Student: What is the target?

Tutor: It is a PD(D/E)XK endonuclease domain-containing protein from Halobacteria, possibly just one domain of it. The site is mainly a helix near the N terminus and the stretch that follows.

Student: The target's sequence is METHRKGELTEAVAIAELKRRGVPVVVPFGDSERYDLVAEASGSFYRLQVKTGLFDGETVEFRGYSVHTNSRGNVHDQYEEDVDYFLVYCHDLEAMYLVDEDDVASNMRLRVAEPDVEQPSINWAEDYEFDEQWPRPGAPARN

The starting design, a 69-residue minibinder, is MNVEYERPIRDLTREEAVELAISLLRRVRQAVRDGAGPGAGRDAEVRFADGRTVPVAQALVELVDAARR

Computed backbone of the complex, before any changes:
């Protein structure tokens, strides 16, 4: 499947999974918005960017930036103030994660499998599971 | 907007369900763009071959489920 079509499928799946959980979702009006959708919780609205999480057998990886091409080549644009959370869906695991945008500088890997060698800092996928985080979003970095 | 499918979901292959899910989302986004606001697709419904008419969001759930079978 083409990368563009996979991204569209991921967005459709994410919306369906939010609907299944009773989360109200709004599709933004314009094409220029940096986020894909708005989700509501307890009267608050959160701007979400949907990301495909790629599973390699050990981790789910996604990009915390967008890529576009201009006359100078590929450009990586950070989301920062335009997005509250990444809504990461991994098709291989059928798993959805909620990750505070402030926690992601570039690519982020959410670890599923125990590493063969002890590592000093691990973002465990289980700590970002959507159902455990929503509507309590977020790493301490936001608050 | 109103969308009508001629085949029941149970008869769709996984790839057909994927295509319909993507197509439905594209139509929602286009309707929002054309209809002057984010609420433009709210009243949109999908009619399935079994005679059910459901909101677009529920239809998307069913198509996604078929795509993952």
């Amino acid at each position: 499947m083409e990368t563009h079509r996979k991204g569209e499928l991921t967005e459709a799946v994410a919306i369906a999974e939010l609907k299944r959980r009773g989360v109200p979702v709004v599709v933004p009006f314009g094409d220029s918005e940096r986020y894909d959708l708005v989700a509501e919780a307890s009267g608050s609205f959160y701007r979400l960017q949907v990301k495909t999480g790629l599973f390699d057998g050990e981790t789910v990886e996604f990009r915390g930036y967008s890529v576009h091409t201009n006359s100078r080549g590929n450009v990586h644009d950070q989301y920062e103030e335009d997005v509250d959370y990444f809504l990461v869906y991994c098709h291989d695991l059928e798993a959805m994660y909620l990750v505070d945008e402030d926690d992601v500088a570039s690519n982020m890997r959410l670890r599923v499998a125990e590493p063969d060698v002890e590592q000093p800092s691990i973002n465990w996928a289980e700590d970002y599971e959507f159902d455990e985080q929503w509507p309590r979003p977020g790493a301490p970095a936001r608050n | 907007m109103n969308v009508e499918y001629e085949r029941p979901i149970r008869d769709l292959t996984r790839e057909e369900a994927v295509e319909l899910a993507i197509s439905l989302l594209r139509r929602v986004r286009q309707a929002v763009r054309d209809g002057a606001g984010p609420g433009a697709g709210r009243d949109a419904e999908v009619r399935f071959a079994d005679g059910r008419t459901v909101p677009v969001a529920q239809a998307l759930v069913e198509l996604v489920d078929a795509a993952r079978r």

How do they fit together?

Tutor: All structures and outcomes here are computed, not measured. The binder's first helix, including I22, L25 and R29, lies over the target from R5 to D31. Its second helix, including L60, V61 and V64, meets the target from A12 to R20. Each mutant is compared with the baseline, the best design so far.

Student: What does T to V at position 53 do?

Tutor: The mutant matches the baseline in silico and is not kept. This binder strand position makes no lasting contact with the target as either residue.

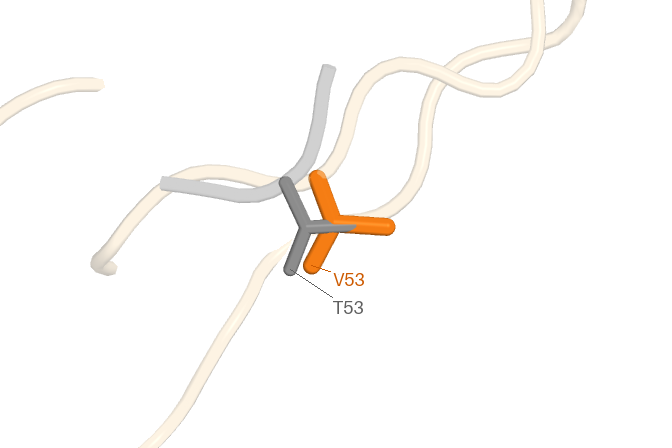
T to V at position 53, with no target residue near enough to draw; close-ups show old side chains in gray, new ones in orange and target residues in blue. Throughout, dashed lines are the polar contacts of just the one model drawn; the text goes by what most predictions agree on, which may be fewer bonds.

Student: And V to Y at position 32?

Tutor: It underperforms in silico. Valine, in the first helix, rests on the target's F29. Tyrosine also reaches V27 and P28 and hydrogen-bonds to the target's backbone, but the binder's L25 loses the target's I15. The ring may be nudging the helix out of place.

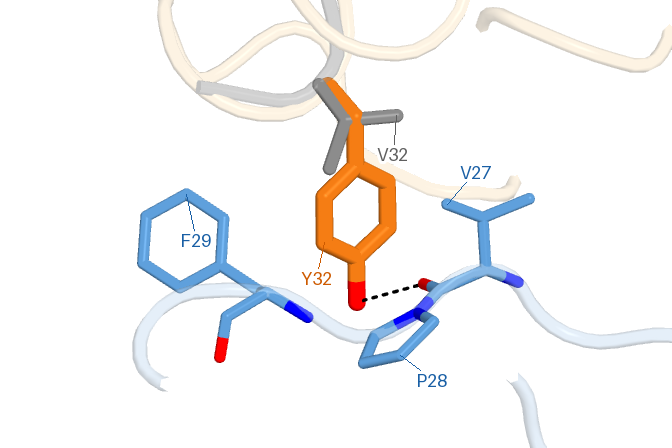
V to Y at position 32, beside the target's V27, P28 and F29.

Student: What about L to R at position 60?

Tutor: That underperforms badly in silico, with no reliable binding arrangement predicted. Leucine sits against the target's A12 and I15, a nonpolar patch that probably cannot accommodate a long, charged side chain.

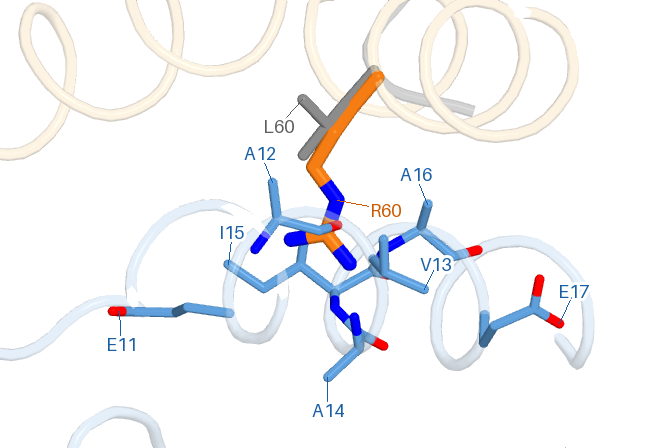
L to R at position 60, laid onto the baseline's pose, with the target's E11 through E17.

Student: Suppose we combine I to Q at position 22, R to L at position 26 and A to L at position 36.

Tutor: The mutant heavily underperforms in silico, and its placement is uncertain. In the baseline, I22 lies against the target's R5, E8 and L9, R26 forms a salt bridge with E8, and A36 is in a loop without steady target contact. Making position 22 polar is a plausible cause, but these changes are not separated here.

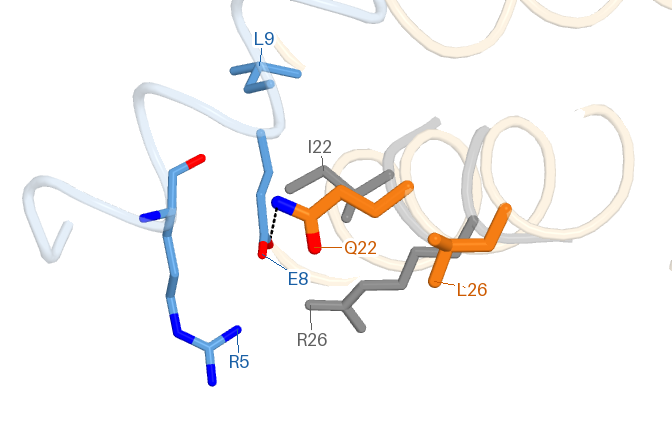
I to Q at position 22 and R to L at position 26, with the target's R5, E8 and L9.

Student: How does R to G at position 68 fare?

Tutor: It underperforms by a wide margin in silico, leaving no trustworthy model of the complex. Arginine pairs with the target's E17 and hydrogen-bonds to Y89, though it sits near the like-charged R20. Glycine removes those contacts, but it may also loosen the end of the second helix, so they need not be the cause.

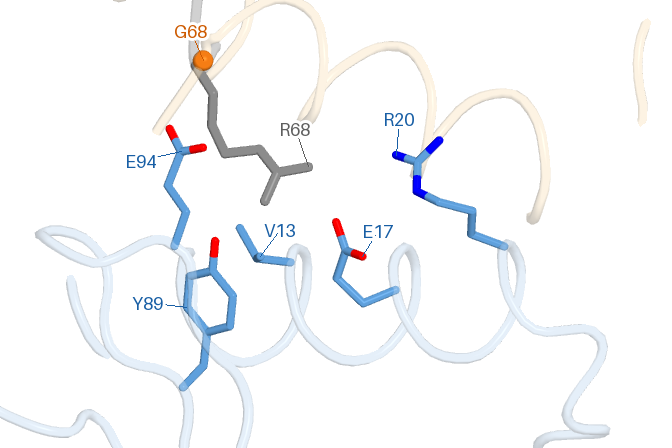
R to G at position 68, laid onto the baseline's pose, with the target's V13, E17, R20, Y89 and E94.

Student: What about L to V at position 25 with T to V at position 53?

Tutor: This pair outperforms the baseline in silico and replaces it. Valine at 25 keeps the target's A12 and I15 but no longer touches E11. The binder's L60 also loses A12, and V61 loses K19. Since the change at 53 is neutral alone, position 25 is the likelier cause, perhaps because a shorter side chain lets the helix settle better.

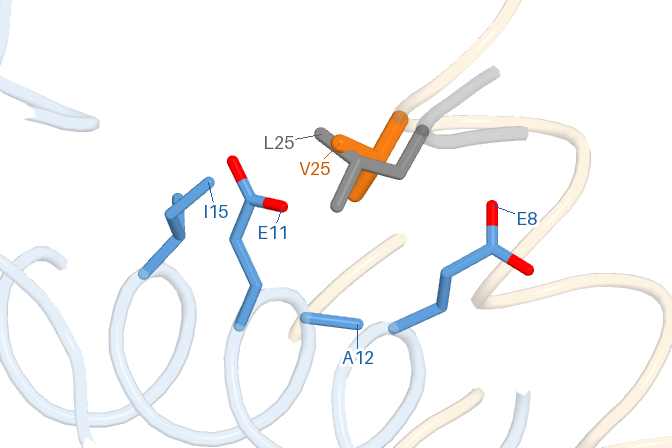
L to V at position 25, with the target's E8, E11, A12 and I15.

Student: And Y to L at position 5?

Tutor: The result is level with the baseline in silico, so tyrosine stays. Neither residue engages the target from this strand, and contacts shift only a little elsewhere.

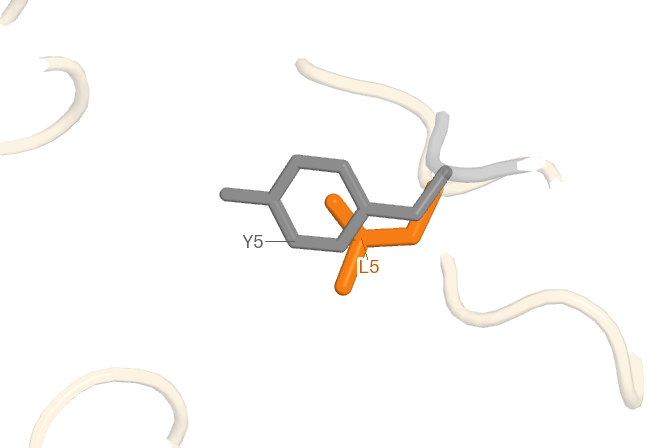
Y to L at position 5, with no target residue near enough to draw.

Student: Take E to L at position 15, V to A at position 25 and R to Y at position 29.

Tutor: Together they severely underperform in silico, with no dependable pose. The binder's E15 only grazes the target's R5, but V25 covers A12 and I15. R29 forms a salt bridge with E11, leans on V27 and hydrogen-bonds to the backbone of D36. Tyrosine cannot supply that charge and alanine covers less surface, so either could contribute.

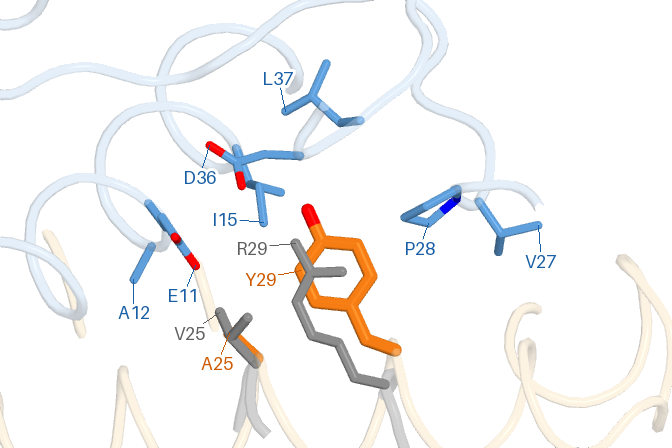
R to Y at position 29 and V to A at position 25, with the target's E11, A12, I15, V27, P28, D36 and L37.

Student: What does V to Y at position 32 do on this baseline?

Tutor: It underperforms in silico here too. Valine touches the target's V27 and F29, while tyrosine trades V27 for P28. Both results suggest that a compact side chain fits this spot better.

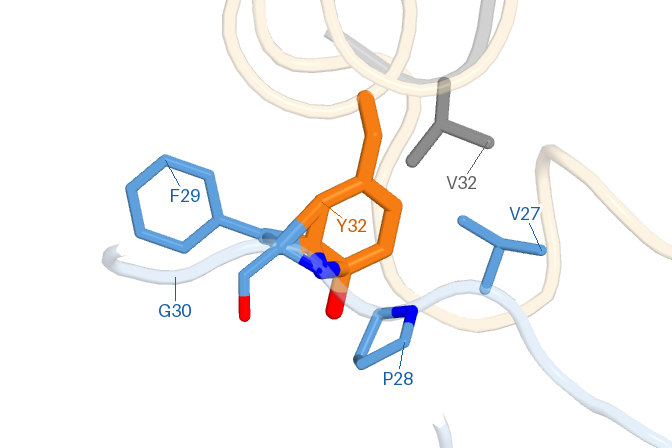
V to Y at position 32, with the target's V27, P28, F29 and G30.

Student: And E to K at position 4 with E to K at position 6?

Tutor: The double mutant underperforms in silico. Neither position holds a target contact before or after, and the binder's L60 and V61 actually regain the target's A12 and K19. The contacts do not explain this result.

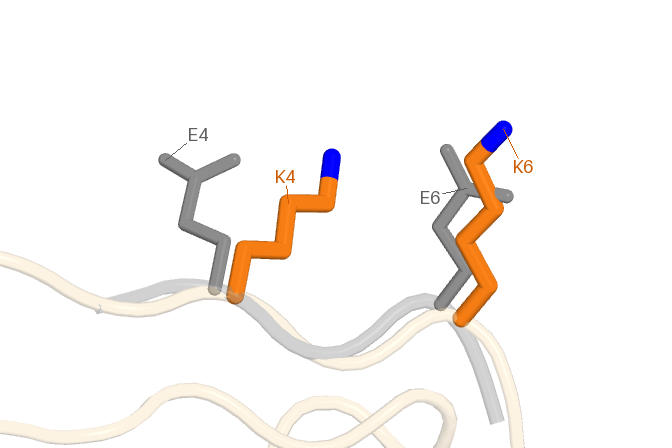
E to K at positions 4 and 6, with no target residue near enough to draw.

Student: What happens with R to L at position 26 alone?

Tutor: It ties with the baseline in silico and is not adopted. Leucine merely brushes the target's E8, giving up the salt bridge but also removing a positive charge near the target's R5. Those effects may cancel.

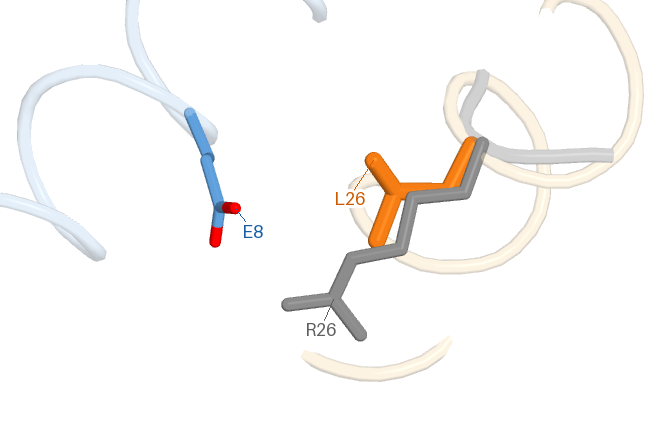
R to L at position 26, beside the target's E8.

Student: What about G to L at position 41?

Tutor: The mutant outperforms in silico and becomes the baseline. Glycine in this binder loop has no stable contact, whereas leucine reaches the target's I15, V25 and V27. The binder's P38 also picks up the target's V26. Covering this hydrophobic patch probably accounts for the gain.

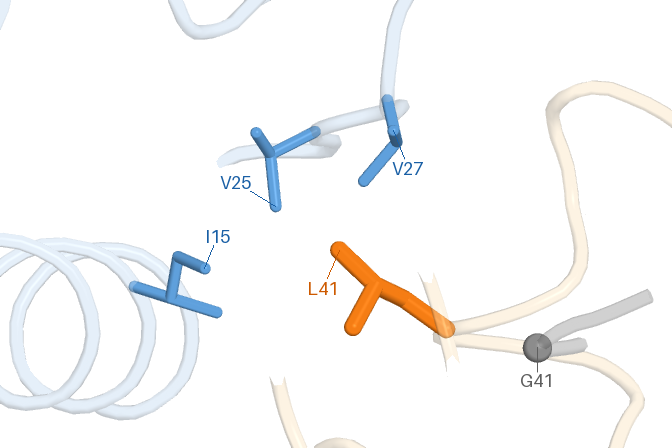
G to L at position 41, with the target's I15, V25 and V27.

Student: Consider Q to M at position 58, L to V at position 60 and V to T at position 61.

Tutor: That set underperforms sharply in silico. Position 58 skims the target's K19 either way. Position 60 shifts from I15 to A12, and position 61 keeps A16 but loses K19, as does the binder's A57. A smaller, more polar face on the second helix may fit less well, though no single change can be blamed.

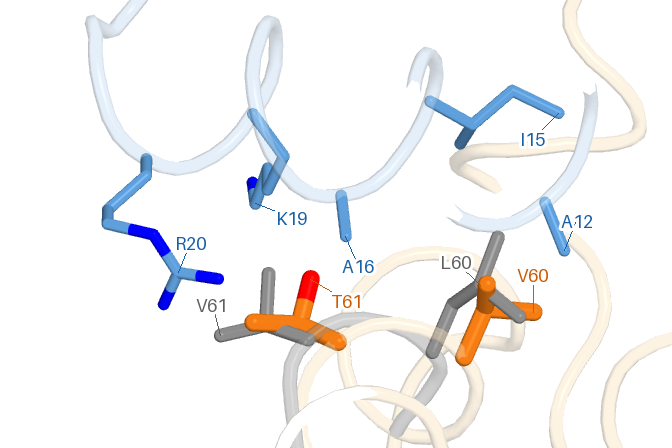
V to T at position 61 and L to V at position 60, with the target's A12, I15, A16, K19 and R20.

Student: And V to L at position 25 with V to A at position 64?

Tutor: In silico, it underperforms by a lot. Leucine at 25 touches the target's E11 and A12 but loses I15, while alanine at 64 hardly reaches V13 and A16, which valine covers. The result fits the earlier preference for valine at 25, without isolating it.

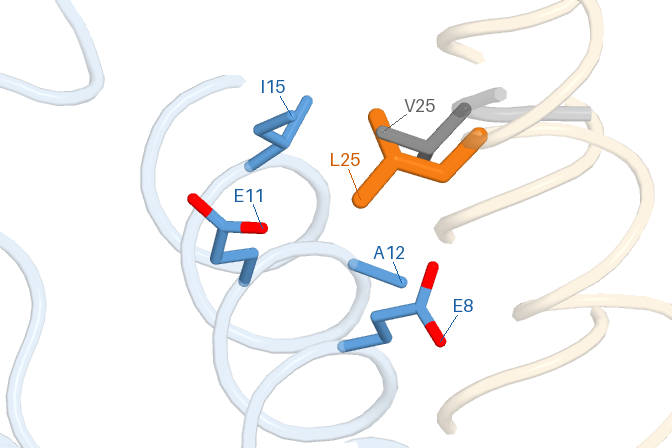
V to L at position 25, with the target's E8, E11, A12 and I15.

Student: How about R to P at position 68?

Tutor: It comes out even in silico, and the baseline keeps arginine. Proline gives up the target's E17 and Y89, while the binder's E15 gains a salt bridge to R5 and L60 reaches A16. Arginine's contacts therefore look dispensable here. Glycine's poor showing may reflect its flexibility or the earlier baseline.

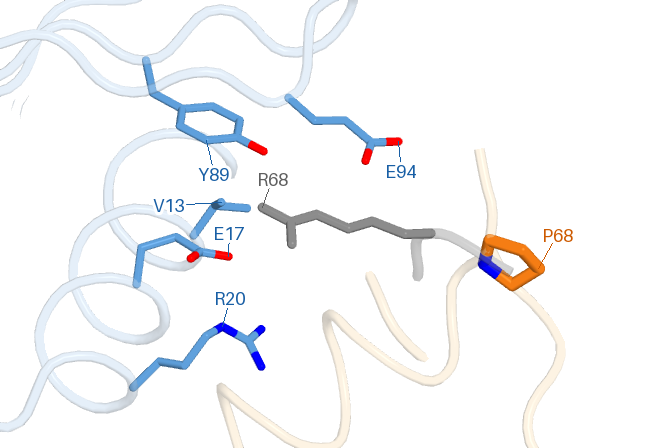
R to P at position 68, with the target's V13, E17, R20, Y89 and E94.

Student: Take R to L at position 26, A to S at position 57 and V to A at position 64.

Tutor: The mutant neither outperforms nor underperforms in silico, so the baseline stands. Leucine loses the salt bridge to the target's E8, serine still touches K19, and alanine retreats from V13 and A16. The binder's L60 gains A16 and R68 gains E94, possibly compensating. Alanine at 64 can thus be tolerated, which casts more suspicion on leucine at 25 in the earlier pair.

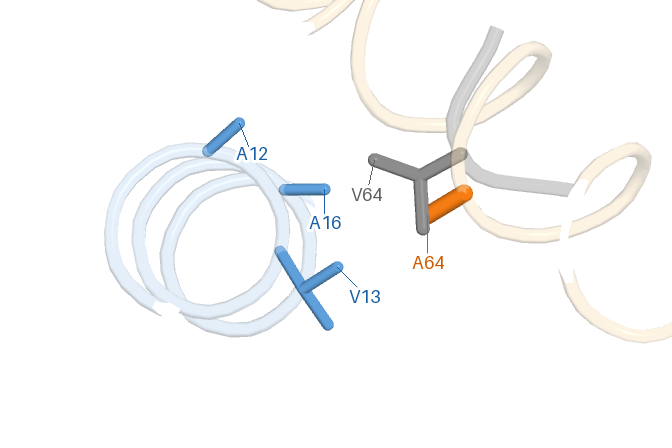
V to A at position 64, with the target's A12, V13 and A16.

Student: What about E to T at position 19, P to E at position 38 and A to D at position 57?

Tutor: This combination outperforms in silico and is carried forward. Threonine hydrogen-bonds to the target's R5, which glutamate at 19 scarcely meets in the baseline. Proline at 38 touches only V26, whereas glutamate there runs along V26 through F29 and hydrogen-bonds to F29's backbone. Aspartate adds a salt bridge to the existing K19 contact. Each could help, but their shares are unknown.

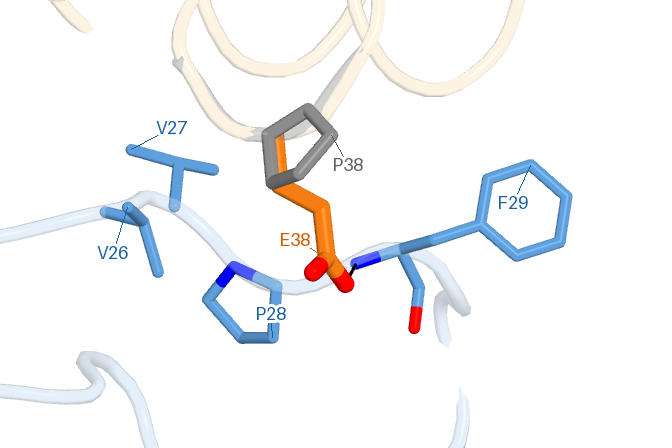
P to E at position 38, with the target's V26, V27, P28 and F29.

Student: And R to K at position 33?

Tutor: In silico it is on a par with the baseline, which stays. Lysine preserves both the packing and the salt bridge with the target's D31, as expected of another long, positive side chain.

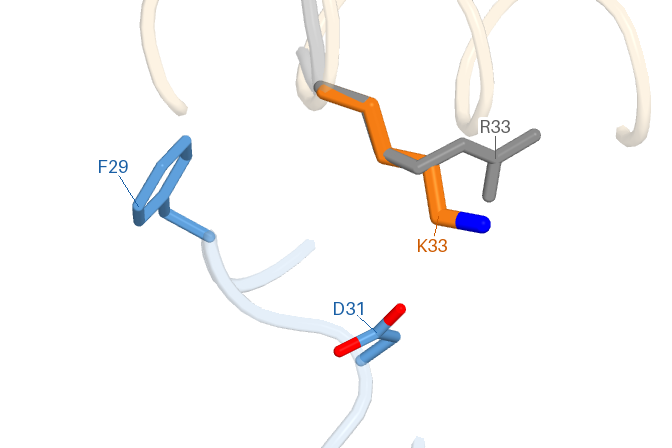
R to K at position 33, with the target's F29 and D31.

Student: What does R to Y at position 33 do?

Tutor: It also makes little difference in silico and is not kept. Tyrosine abandons the target's D31 and only glances off F29, so that salt bridge seems to contribute little.

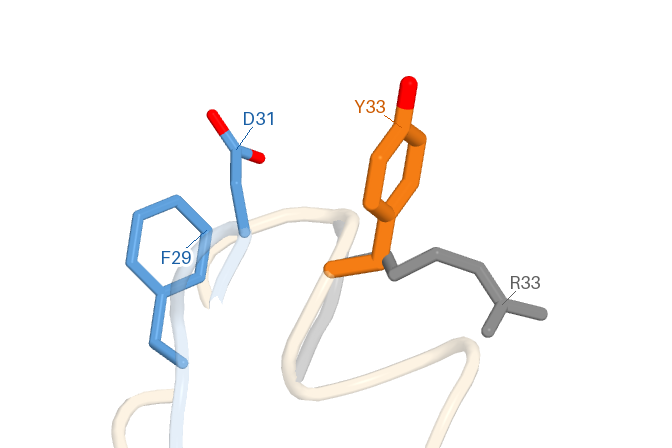
R to Y at position 33, with the target's F29 and D31.

Student: Which design is best overall?

Tutor: The one carrying T19, V25, E38, L41, V53 and D57. It far outperforms the starting design in silico, with a confidently predicted interface. Its sequence is MNVEYERPIRDLTREEAVTLAISLVRRVRQAVRDGAGEGALRDAEVRFADGRVVPVDQALVELVDAARR

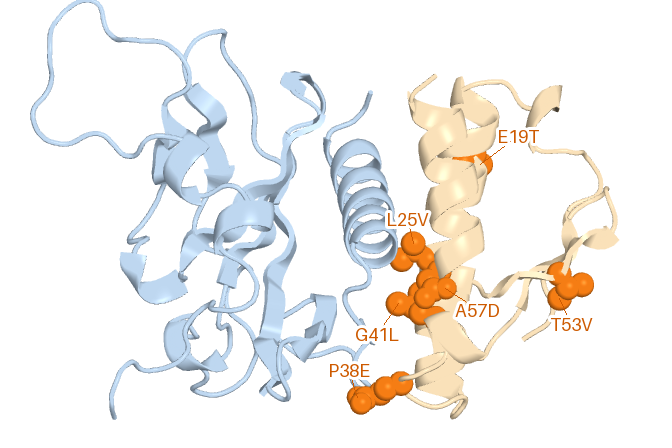
The final complex, with the target in pale blue, the binder in pale orange and side chains that differ from the start as orange spheres.

Student: So what does this target want from a binder?

Tutor: The predictions favor well-fitted nonpolar side chains over the target's A12, I15, A16 and V27. That means compact valines at binder positions 25 and 32, leucine at 60, and leucine at 41 reaching in from the loop. I22 and V61 extend this surface, though they are changed only alongside other positions.

Around it, the favored design places R29 against the target's E11, D57 against K19, T19 against R5 and E38 along the stretch ending at F29. Their individual worth is unresolved. The salt bridges from binder positions 26, 33 and 68 can each be lost at little predicted cost.

The predictions argue against arginine at 60, tyrosine at 32, glycine at 68, lysines at both 4 and 6, and probably leucine at 25. Extra contacts alone are not enough: what they favor is covering the target's nonpolar surface with side chains of a suitable size.